Nanobody mutations against a bacterial DUF5615 domain-containing protein

The starting design was a 126-residue nanobody set against a bacterial DUF5615 domain-containing protein, whose sequence here may represent a single domain. All structures and binding effects below were computed, and none was measured. Residues are numbered sequentially along each chain, with no antibody numbering scheme.

Target sequence: MKLLFDQNLSFKLVQRLTVSFPGSKHIRDFALVREMDESIWVFAAKNGFTIVSKDSDFVHLSMVQGHPPKVVHVRFGNCSTNTILDRMIAHEHAIKEFISDSDESFLVLE

Starting nanobody: QVQLVESGGGLVQAGGSLRLSCAASGRTSSILATGWFRQAQGKEREFVATIFFLYDYIYYTNSVKGRFTISRDDATNTVYLQMNSLKPEDTAIYYCAANASRAFGREDSLSSYNYWGQGTQVTVSS

In silico complex, binder last:
């Protein structure tokens, strides 16, 4: 269950989530930071990533196209990377269950 | 636990209007989206419209675009379907449906919604 973090989330999240979500990357790791959302979408689908994002543009794609890829929309508000990390860890089971055991296309965390 | 109660159905002449209401009660803060589906006699239940609460996204099936408007009133936990320029082919039982989980599939899929109302009959005479 590997995550792909978009530009609006700190790449430091990847390093700190390695035990919980092995194989996770940031879009900077693939030179995708300046790419359009559709390009990131296709890349994530092709490479077995779940997209994690703070903005709603991937949710709109998910509603229209379904999965793959699955999308996790982070709605924690304006908070530190440490707070985002703590909440991602607190939702670890729910995220993994969503990725592996459901037919849903996106998950909202808040 | 979420409960949904539809109202506003009835008999109307072609070209007329009706406003359906879907009042939600229970754990309404957990609702992500509320939508309307309809089922004509002898047909499968089909998607009409959905509104997402967190995103203010609204989706319509093509046959109702420009005639139907979905809206919500957060103060009363009520979602409305304003149906204008009604046609005999709009005759159906209209069901309110809600997703009250934090995971969602497609807006037009029955499986995306885990709570359902009892339905309200809309009959459009020619």
């Amino acid at each position: 269950m590997k995550l792909l973090f978009d530009q609006n989330l700190s790449f430091k999240l990847v390093q700190r989530l390695t035990v919980s979500f092995p194989g996770s990357k940031h879009i900077r790791d693939f030179a995708l930071v300046r790419e359009m959302d559709e390009s990131i979408w296709v890349f994530a689908a092709k490479n077995g990533f779940t997209i994690v994002s703070k903005d709603s543009d991937f949710v709109h794609l998910s509603m229209v196209q379904g999965h793959p890829p699955k999308v996790v929309h982070v709605r924690f508000g304006n908070c530190s990377t440490n707070t985002i990390l703590d909440r991602m860890i607190a939702h670890e089971h729910a995220i993994k269950e969503f990725i592996s055991d459901s037919d849903e296309s996106f998950l909202v965390l808040e | 636990q979420v409960q949904l109660v539809e109202s506003g159905g009835g008999l109307v002449q072609a070209g007329g209007s009706l406003r359906l209401s879907c009042a939600a009660s229970g754990r309404t803060s957990s609702i992500l989206a509320t939508g309307w589906f309809r089922q004509a006699q002898g047909k499968e239940r089909e998607f009409v419209a959905t509104i997402f609460f967190l995103y203010d996204y609204i989706y319509y099936t093509n046959s109702v675009k420009g005639r139907f408007t979905i809206s919500r009133d957060d103060a009363t936990n009520t979602v409305y379907l304003q149906m204008n320029s009604l046609k005999p082919e709009d005759t159906a039982i209209y069901y309110c449906a809600a997703n009250a989980s934090r995971a969602f599939g497609r807006e037009d899929s029955l499986s995306s919604y885990n709570y359902w109302g009892q339905g309200t009959q809309v009959t459009v005479s020619s």

The binder's CDR2 lay along a target helix. Its Phe52, Tyr55, Tyr57 and Tyr59 gathered around the target's Met63, the tyrosines made hydrogen bonds to the target's Ser56, His60 and His73, and Leu54 rested against the target's Arg75. In CDR3, Arg102 and Phe104 paired backbone to backbone with the target strand running from Ser105 to Val108, while Arg106 reached the end of the helix. Leu32 of CDR1 touched the target's Phe106. Each step was compared with the parent sequence, meaning the best design up to that point.

The first step, Arg106 to Lys in CDR3, was predicted to leave binding unaltered, and the parent sequence stayed. The arginine had donated a hydrogen bond to the backbone of the target's Val64, whereas the lysine found no steady partner. Elsewhere, the binder's Tyr55 picked up the target's Phe106. The Val64 bond seemed dispensable, at least with a long, positive side chain still in place.

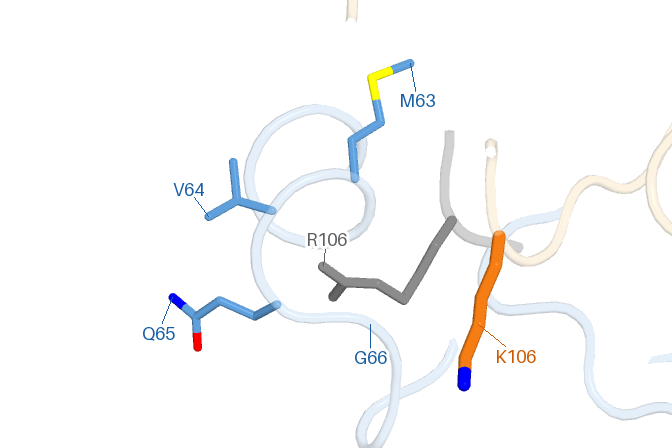
Arg106 to Lys beside target Met63, Val64, Gln65 and Gly66, with the old side chain in gray, the new one in orange and target residues in blue. Each close-up shows one of several predicted models, with close polar atoms joined by dashes; some don't hold up in repeat predictions, and the text doesn't count them.

The modeled complex suggested that Glu107 to Pro, also in CDR3, tightened binding. The glutamate had only grazed the target's Met63, and the proline settled against it. A nonpolar ring probably suited methionine better than a carboxylate did, and proline may also have stiffened the loop. Pro107 was carried forward.

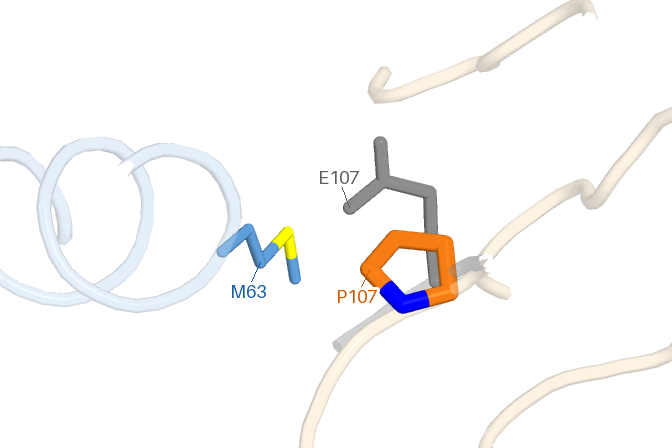
Glu107 to Pro, with target Met63.

Tyr55 to Val in CDR2 gave a worse predicted binder and was dropped. The tyrosine had spanned the target's Ser56, Val59, Met63 and His73, with a hydrogen bond to the histidine. Valine kept only Met63, and the binder's Tyr59 also lost its bond to His60 and its contact with Met63. The short side chain apparently could not bridge the target's helix and neighboring strand.

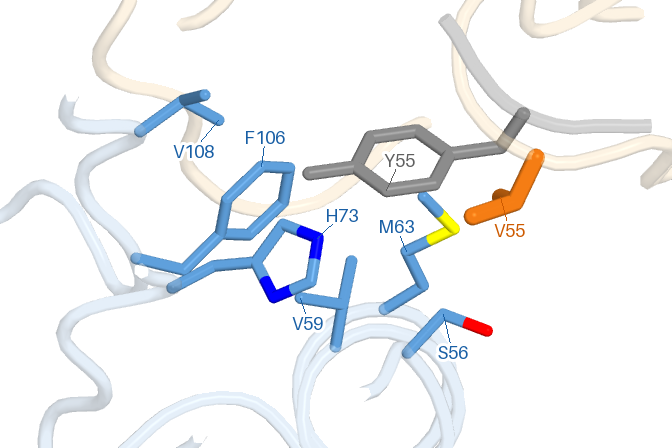
Tyr55 to Val, with target Ser56, Val59, Met63, His73, Phe106 and Val108.

With the parent sequence as the baseline, Tyr55 to Gly lowered the computed affinity. Glycine made no lasting contact with the target, giving up both the ring's packing and the His73 hydrogen bond. The binder's Phe52 gained a contact with the target's Phe106, but that evidently did not compensate. Tyr55 stayed.

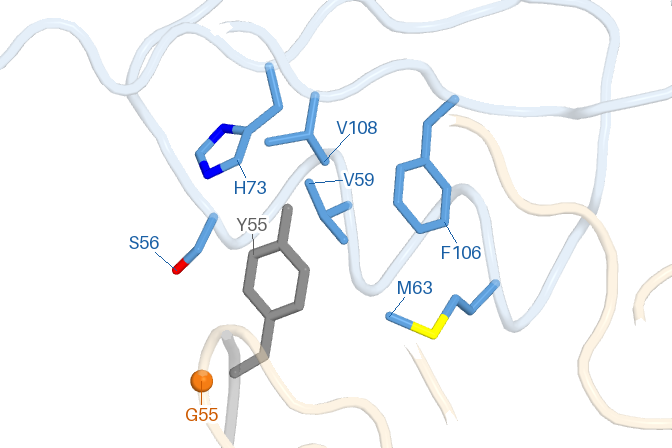
Tyr55 to Gly, with target Ser56, Val59, Met63, His73, Phe106 and Val108.

With Phe104 to Met in CDR3, the binder likely ranked above the parent sequence in predicted binding. Methionine preserved the backbone pairing with the target's Ser105 and Phe106 and still leaned on the Phe106 side chain. Its backbone made a further hydrogen bond to Ser105, and the binder's Ala103 gained contact with the target's Leu107. A flexible hydrophobic side chain may have let the loop sit closer along the strand. Met104 was carried forward.

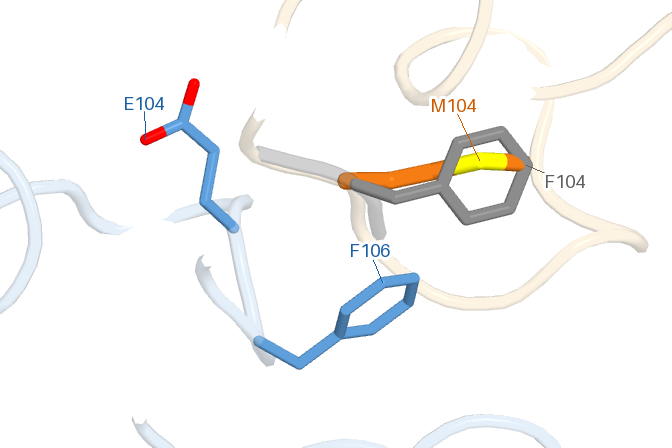
Phe104 to Met, with target Glu104 and Phe106.

When Tyr55 to Arg was made, the binder was expected to bind worse, so the mutation was set aside. Arginine exchanged the tyrosine's contacts for a hydrogen bond to the target's Ser56 and a salt bridge with its Asp57. The binder's Phe52 and Met104 gained contacts on the helix, but Leu32 lost the target's Phe106, and Tyr57 lost Met63 and its bond to the Ser56 backbone. New polar contacts seemed a poor substitute for a ring filling this largely nonpolar site.

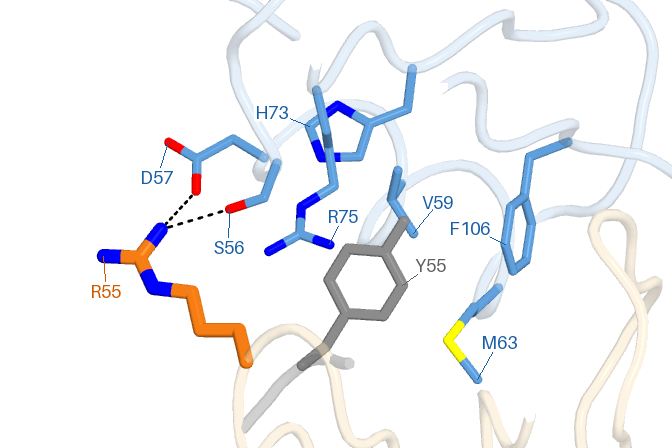
Tyr55 to Arg, with target Ser56, Asp57, Val59, Met63, His73, Arg75 and Phe106.

Swapped into the parent sequence, Ser111 to Asn in CDR3 did not alter predicted binding and was not kept. Both small polar residues only brushed the target's Asp103, consistent with a position at the edge of the interface.

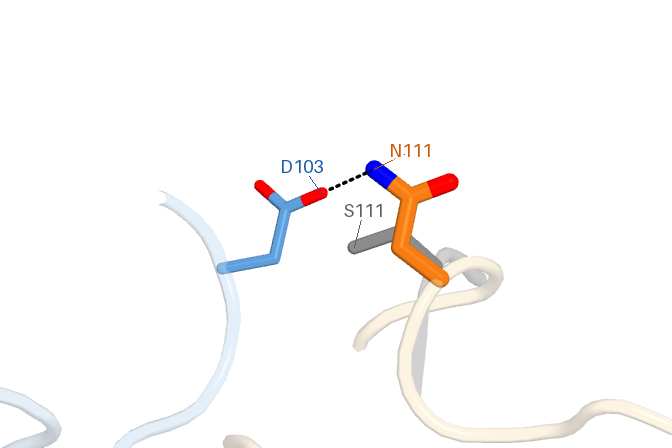
Ser111 to Asn, with target Asp103.

The model suggested that Arg106 to Ser loosened binding, and the arginine stayed. In this parent sequence it bonded to the backbone of the target's Val64 and lay against Gly66, while serine made only glancing contact with Met63 and Ser105. Since lysine had been tolerated without those contacts, the loss of length or positive charge was a likelier cause than the missing hydrogen bond.

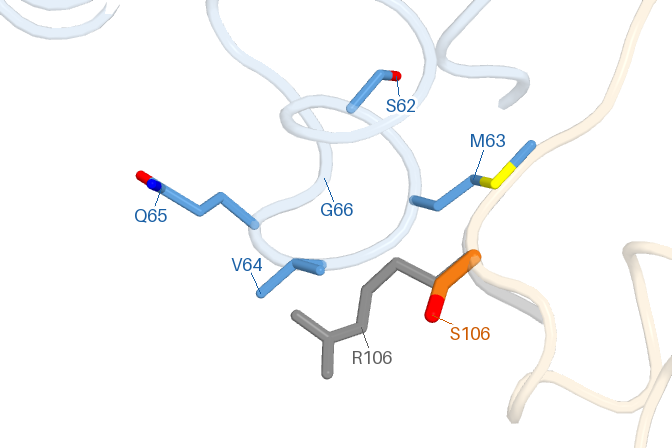
Arg106 to Ser, with target Ser62, Met63, Val64, Gln65 and Gly66.

Arg102 to Tyr in CDR3 made a worse binder by prediction and was discarded. The backbone pairing with the target's Val108 survived, but the salt bridge to its Glu110 did not. A neutral ring presumably had less to offer near that acidic residue.

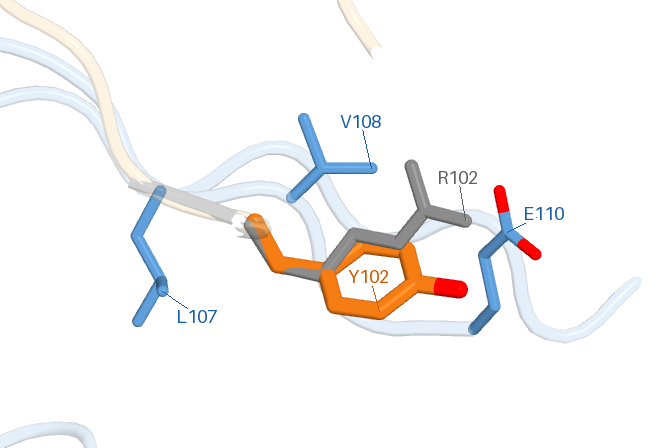
Arg102 to Tyr, with target Leu107, Val108 and Glu110.

Relative to the parent sequence, Phe52 to Ile in CDR2 raised the predicted affinity. Phenylalanine had pressed against the target's Met63, which isoleucine scarcely reached. The binder's Tyr55 and Tyr57 also left Met63, gaining the target's Phe106 and Val59 respectively, and Arg106 added a hydrogen bond to the backbone of the target's Gln65. The benefit may have been indirect, with a smaller residue giving its neighbors room to settle. Ile52 was carried forward.

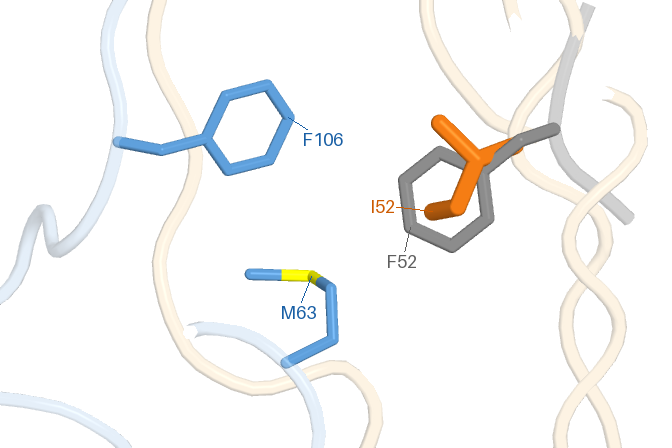
Phe52 to Ile, with target Met63 and Phe106.

With Gly105 to Tyr in CDR3, the binder likely fell below the parent sequence in modeled binding. Glycine had sat lightly against the target's Met63, Asp103, Glu104 and Ser105. Tyrosine reached the target's His67 and bonded through its backbone to Ser105. However, the Phe106, Val59 and Gln65 contacts gained with Ile52 disappeared, as Ile52 and Tyr55 moved onto Met63. The added bulk may have disturbed the loop's seating. Gly105 stayed.

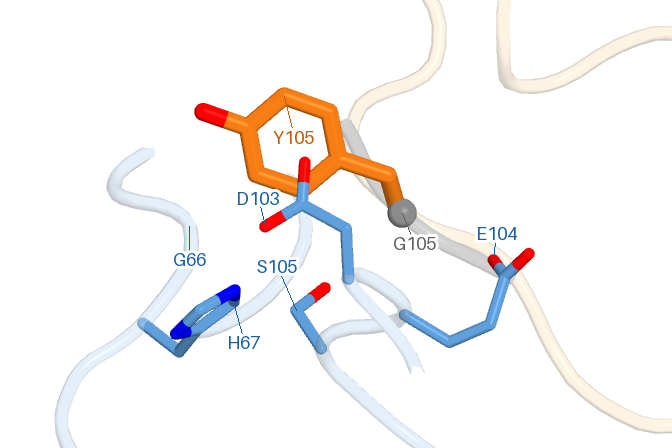
Gly105 to Tyr, with target Gly66, His67, Asp103, Glu104 and Ser105.

Once Leu54 to Phe was made in CDR2, the binder was predicted to bind worse, and leucine was retained. Leucine had rested on the target's Arg75 and Val108, and the ring extended that contact to Glu110. Meanwhile the binder's Ile52 gained Met63 and Tyr55 lost the target's Phe106. The larger residue touched more of the target but perhaps fitted less well.

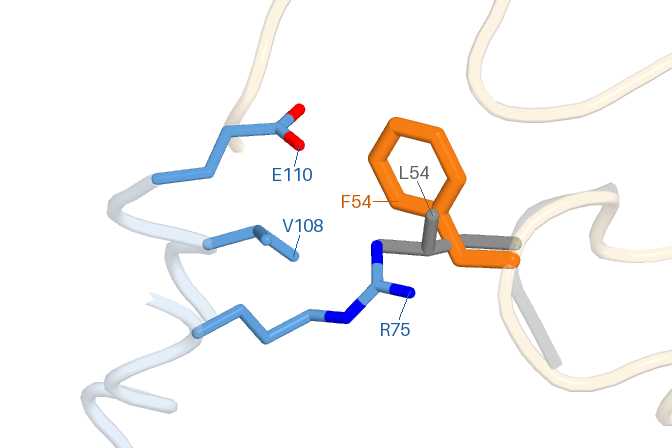
Leu54 to Phe, with target Arg75, Val108 and Glu110.

Swapped into the current parent sequence, Tyr55 to Val greatly impaired predicted binding and was again dropped. Valine held on to the target's Ser56 and Val59 but lost His73 and Phe106. The binder's Tyr57 gave up its Ser56 hydrogen bonds and shifted from Val59 to Met63. Ile52 gained Met63 and the Leu54 backbone bonded to the target's Arg75, without rescuing the design. The larger penalty suggested that this parent depended even more on the tyrosine.

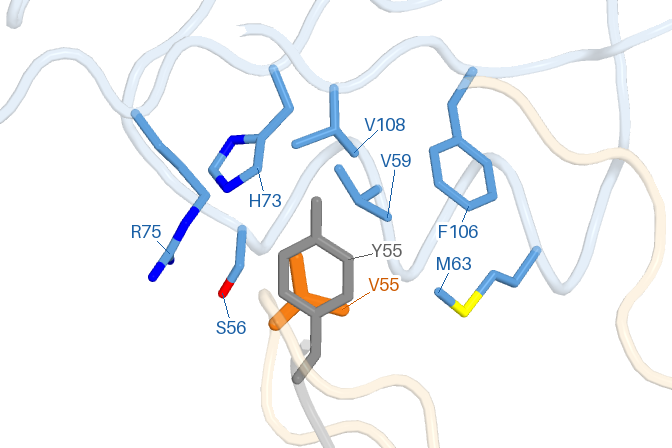
Tyr55 to Val, with target Ser56, Val59, Met63, His73, Arg75, Phe106 and Val108.

The modeled complex indicated that Arg102 to Lys did not change binding, so the parent sequence stood. Here the arginine showed only its backbone pairing with the target's Val108. Lysine kept that pairing and formed a salt bridge to Glu110, and Ile52 gained Met63. Taken with the tyrosine result, this suggested that positive charge in the area mattered more than a particular salt bridge.

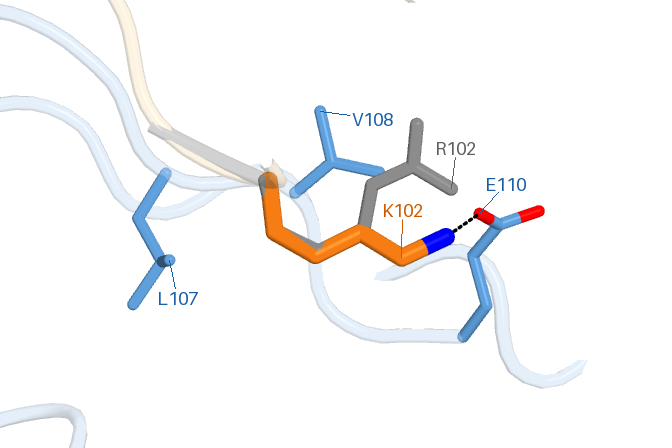
Arg102 to Lys, with target Leu107, Val108 and Glu110.

Leu54 to Tyr produced a far worse predicted binder and was rejected. Tyrosine kept the leucine's contacts with the target's Arg75 and Val108, and it both touched and hydrogen-bonded to Glu110. Ile52 again gained Met63. These contacts did not explain the large drop, although both aromatic mutations pointed toward limited room at this position.

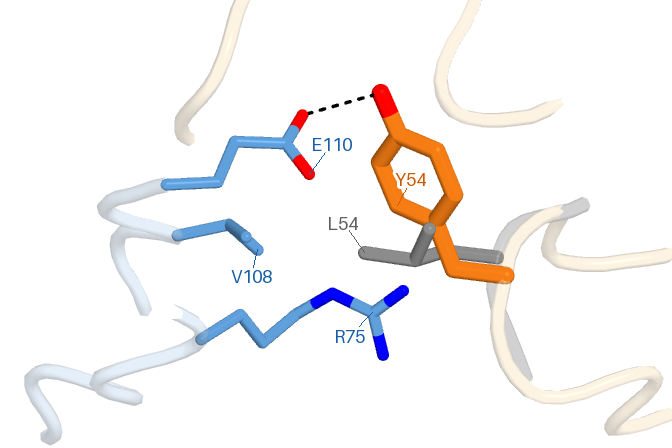
Leu54 to Tyr, with target Arg75, Val108 and Glu110.

Against the parent sequence, Arg106 to Tyr reduced the computed affinity, and arginine remained. Tyrosine lay against the target's Gln65 and Gly66 and kept the bond to the Gln65 backbone, but lost the one to Val64. The binder's Ile52, Tyr55 and Tyr57 all converged on Met63, and Tyr57 lost Val59 and its Ser56 bonds. With lysine tolerated and both serine and tyrosine penalized, a long, flexible cation appeared to suit this position best.

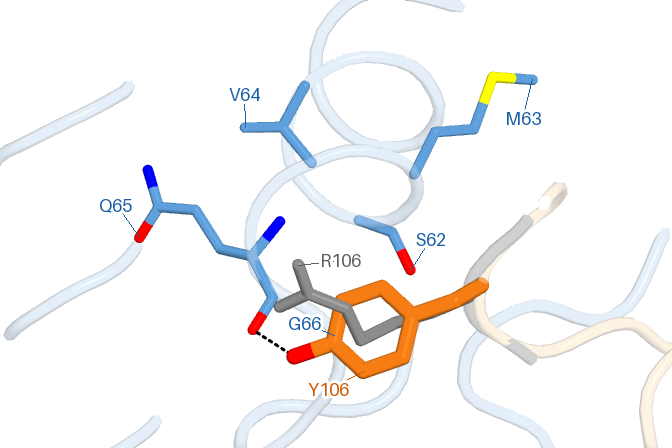
Arg106 to Tyr, with target Ser62, Met63, Val64, Gln65 and Gly66.

With Leu32 to Phe in CDR1, the binder likely ranked far below the parent sequence in predicted binding, and the mutation was not kept. The ring retained leucine's contact with the target's Phe106 and added Val108, while Ile52 gained Met63. Yet the binder's Tyr55 lost Phe106, Tyr57 lost Val59, and Arg106 lost its Gln65 bond. Crowding around the target's Phe106 was a plausible cause.

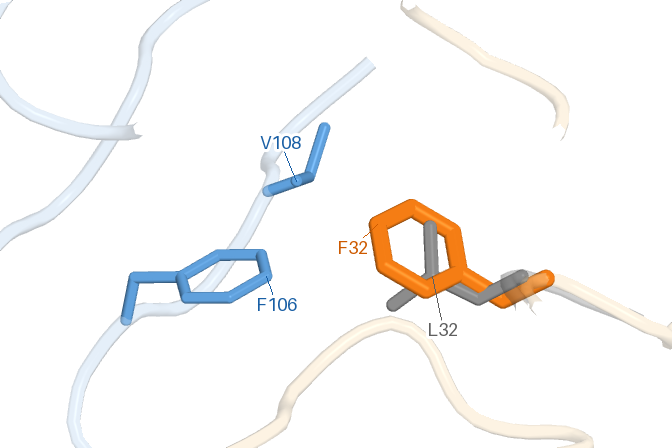
Leu32 to Phe, with target Phe106 and Val108.

When Leu32 to Asn was made, the binder was expected to bind far worse, and leucine stayed. The polar amide made no stable contact with the target. The binder's Tyr55 also lost the target's Phe106, while Ile52 gained Met63. Since a larger ring and a similarly sized polar residue both fared poorly, the site seemed to need leucine's size and its nonpolar character together.

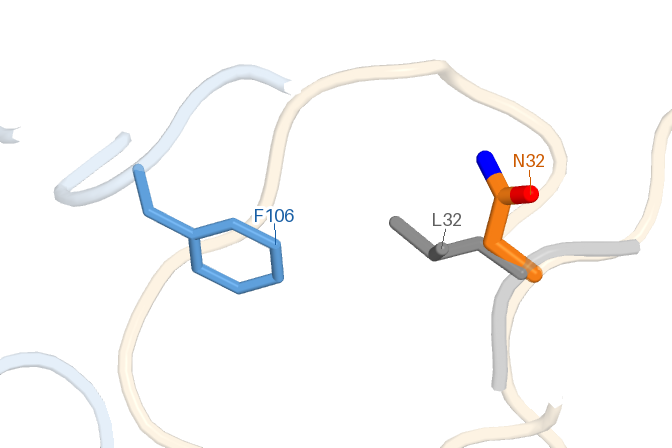
Leu32 to Asn, with target Phe106.

The best design overall carried Phe52 to Ile, Phe104 to Met and Glu107 to Pro. Its predicted binding was far better than that of the starting design, and its interface was modeled with confidence.

Final nanobody: QVQLVESGGGLVQAGGSLRLSCAASGRTSSILATGWFRQAQGKEREFVATIIFLYDYIYYTNSVKGRFTISRDDATNTVYLQMNSLKPEDTAIYYCAANASRAMGRPDSLSSYNYWGQGTQVTVSS

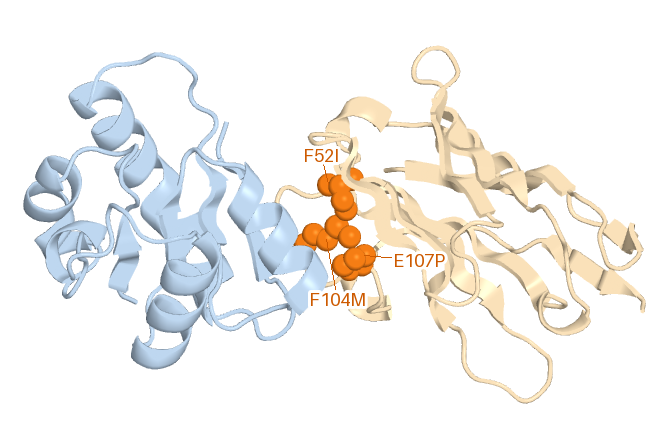
The whole final complex, with the target in pale blue, the binder in pale orange and the side chains that differ from the start as orange spheres.

The predictions favored a binder that covered both the target's helix from Ser56 to Val64 and its strand from Ser105 to Val108. Tyrosine at binder position 55 joined the two surfaces, lying against Ser56, Val59 and Phe106 and bonding to His73, and every replacement tried there did worse. The binder's Tyr57 and Tyr59 bonded to the target's Ser56 and His60, though neither was mutated. Along the strand, binder positions 102 and 104 supplied backbone pairing, with methionine preferred to phenylalanine at 104. Near the target's Met63, the models favored isoleucine at binder position 52 and proline at 107.

They also favored leucine at binder positions 32 and 54, glycine over tyrosine at 105, and arginine or lysine at 102 and 106, while 111 accepted serine or asparagine. The changes to avoid were a polar residue at 32, small or charged replacements at 55, and loss of the positive side chains at 102 and 106. Aromatic rings at 32, 54 and 105 were disfavored too, as each reached new target residues and still lowered predicted binding.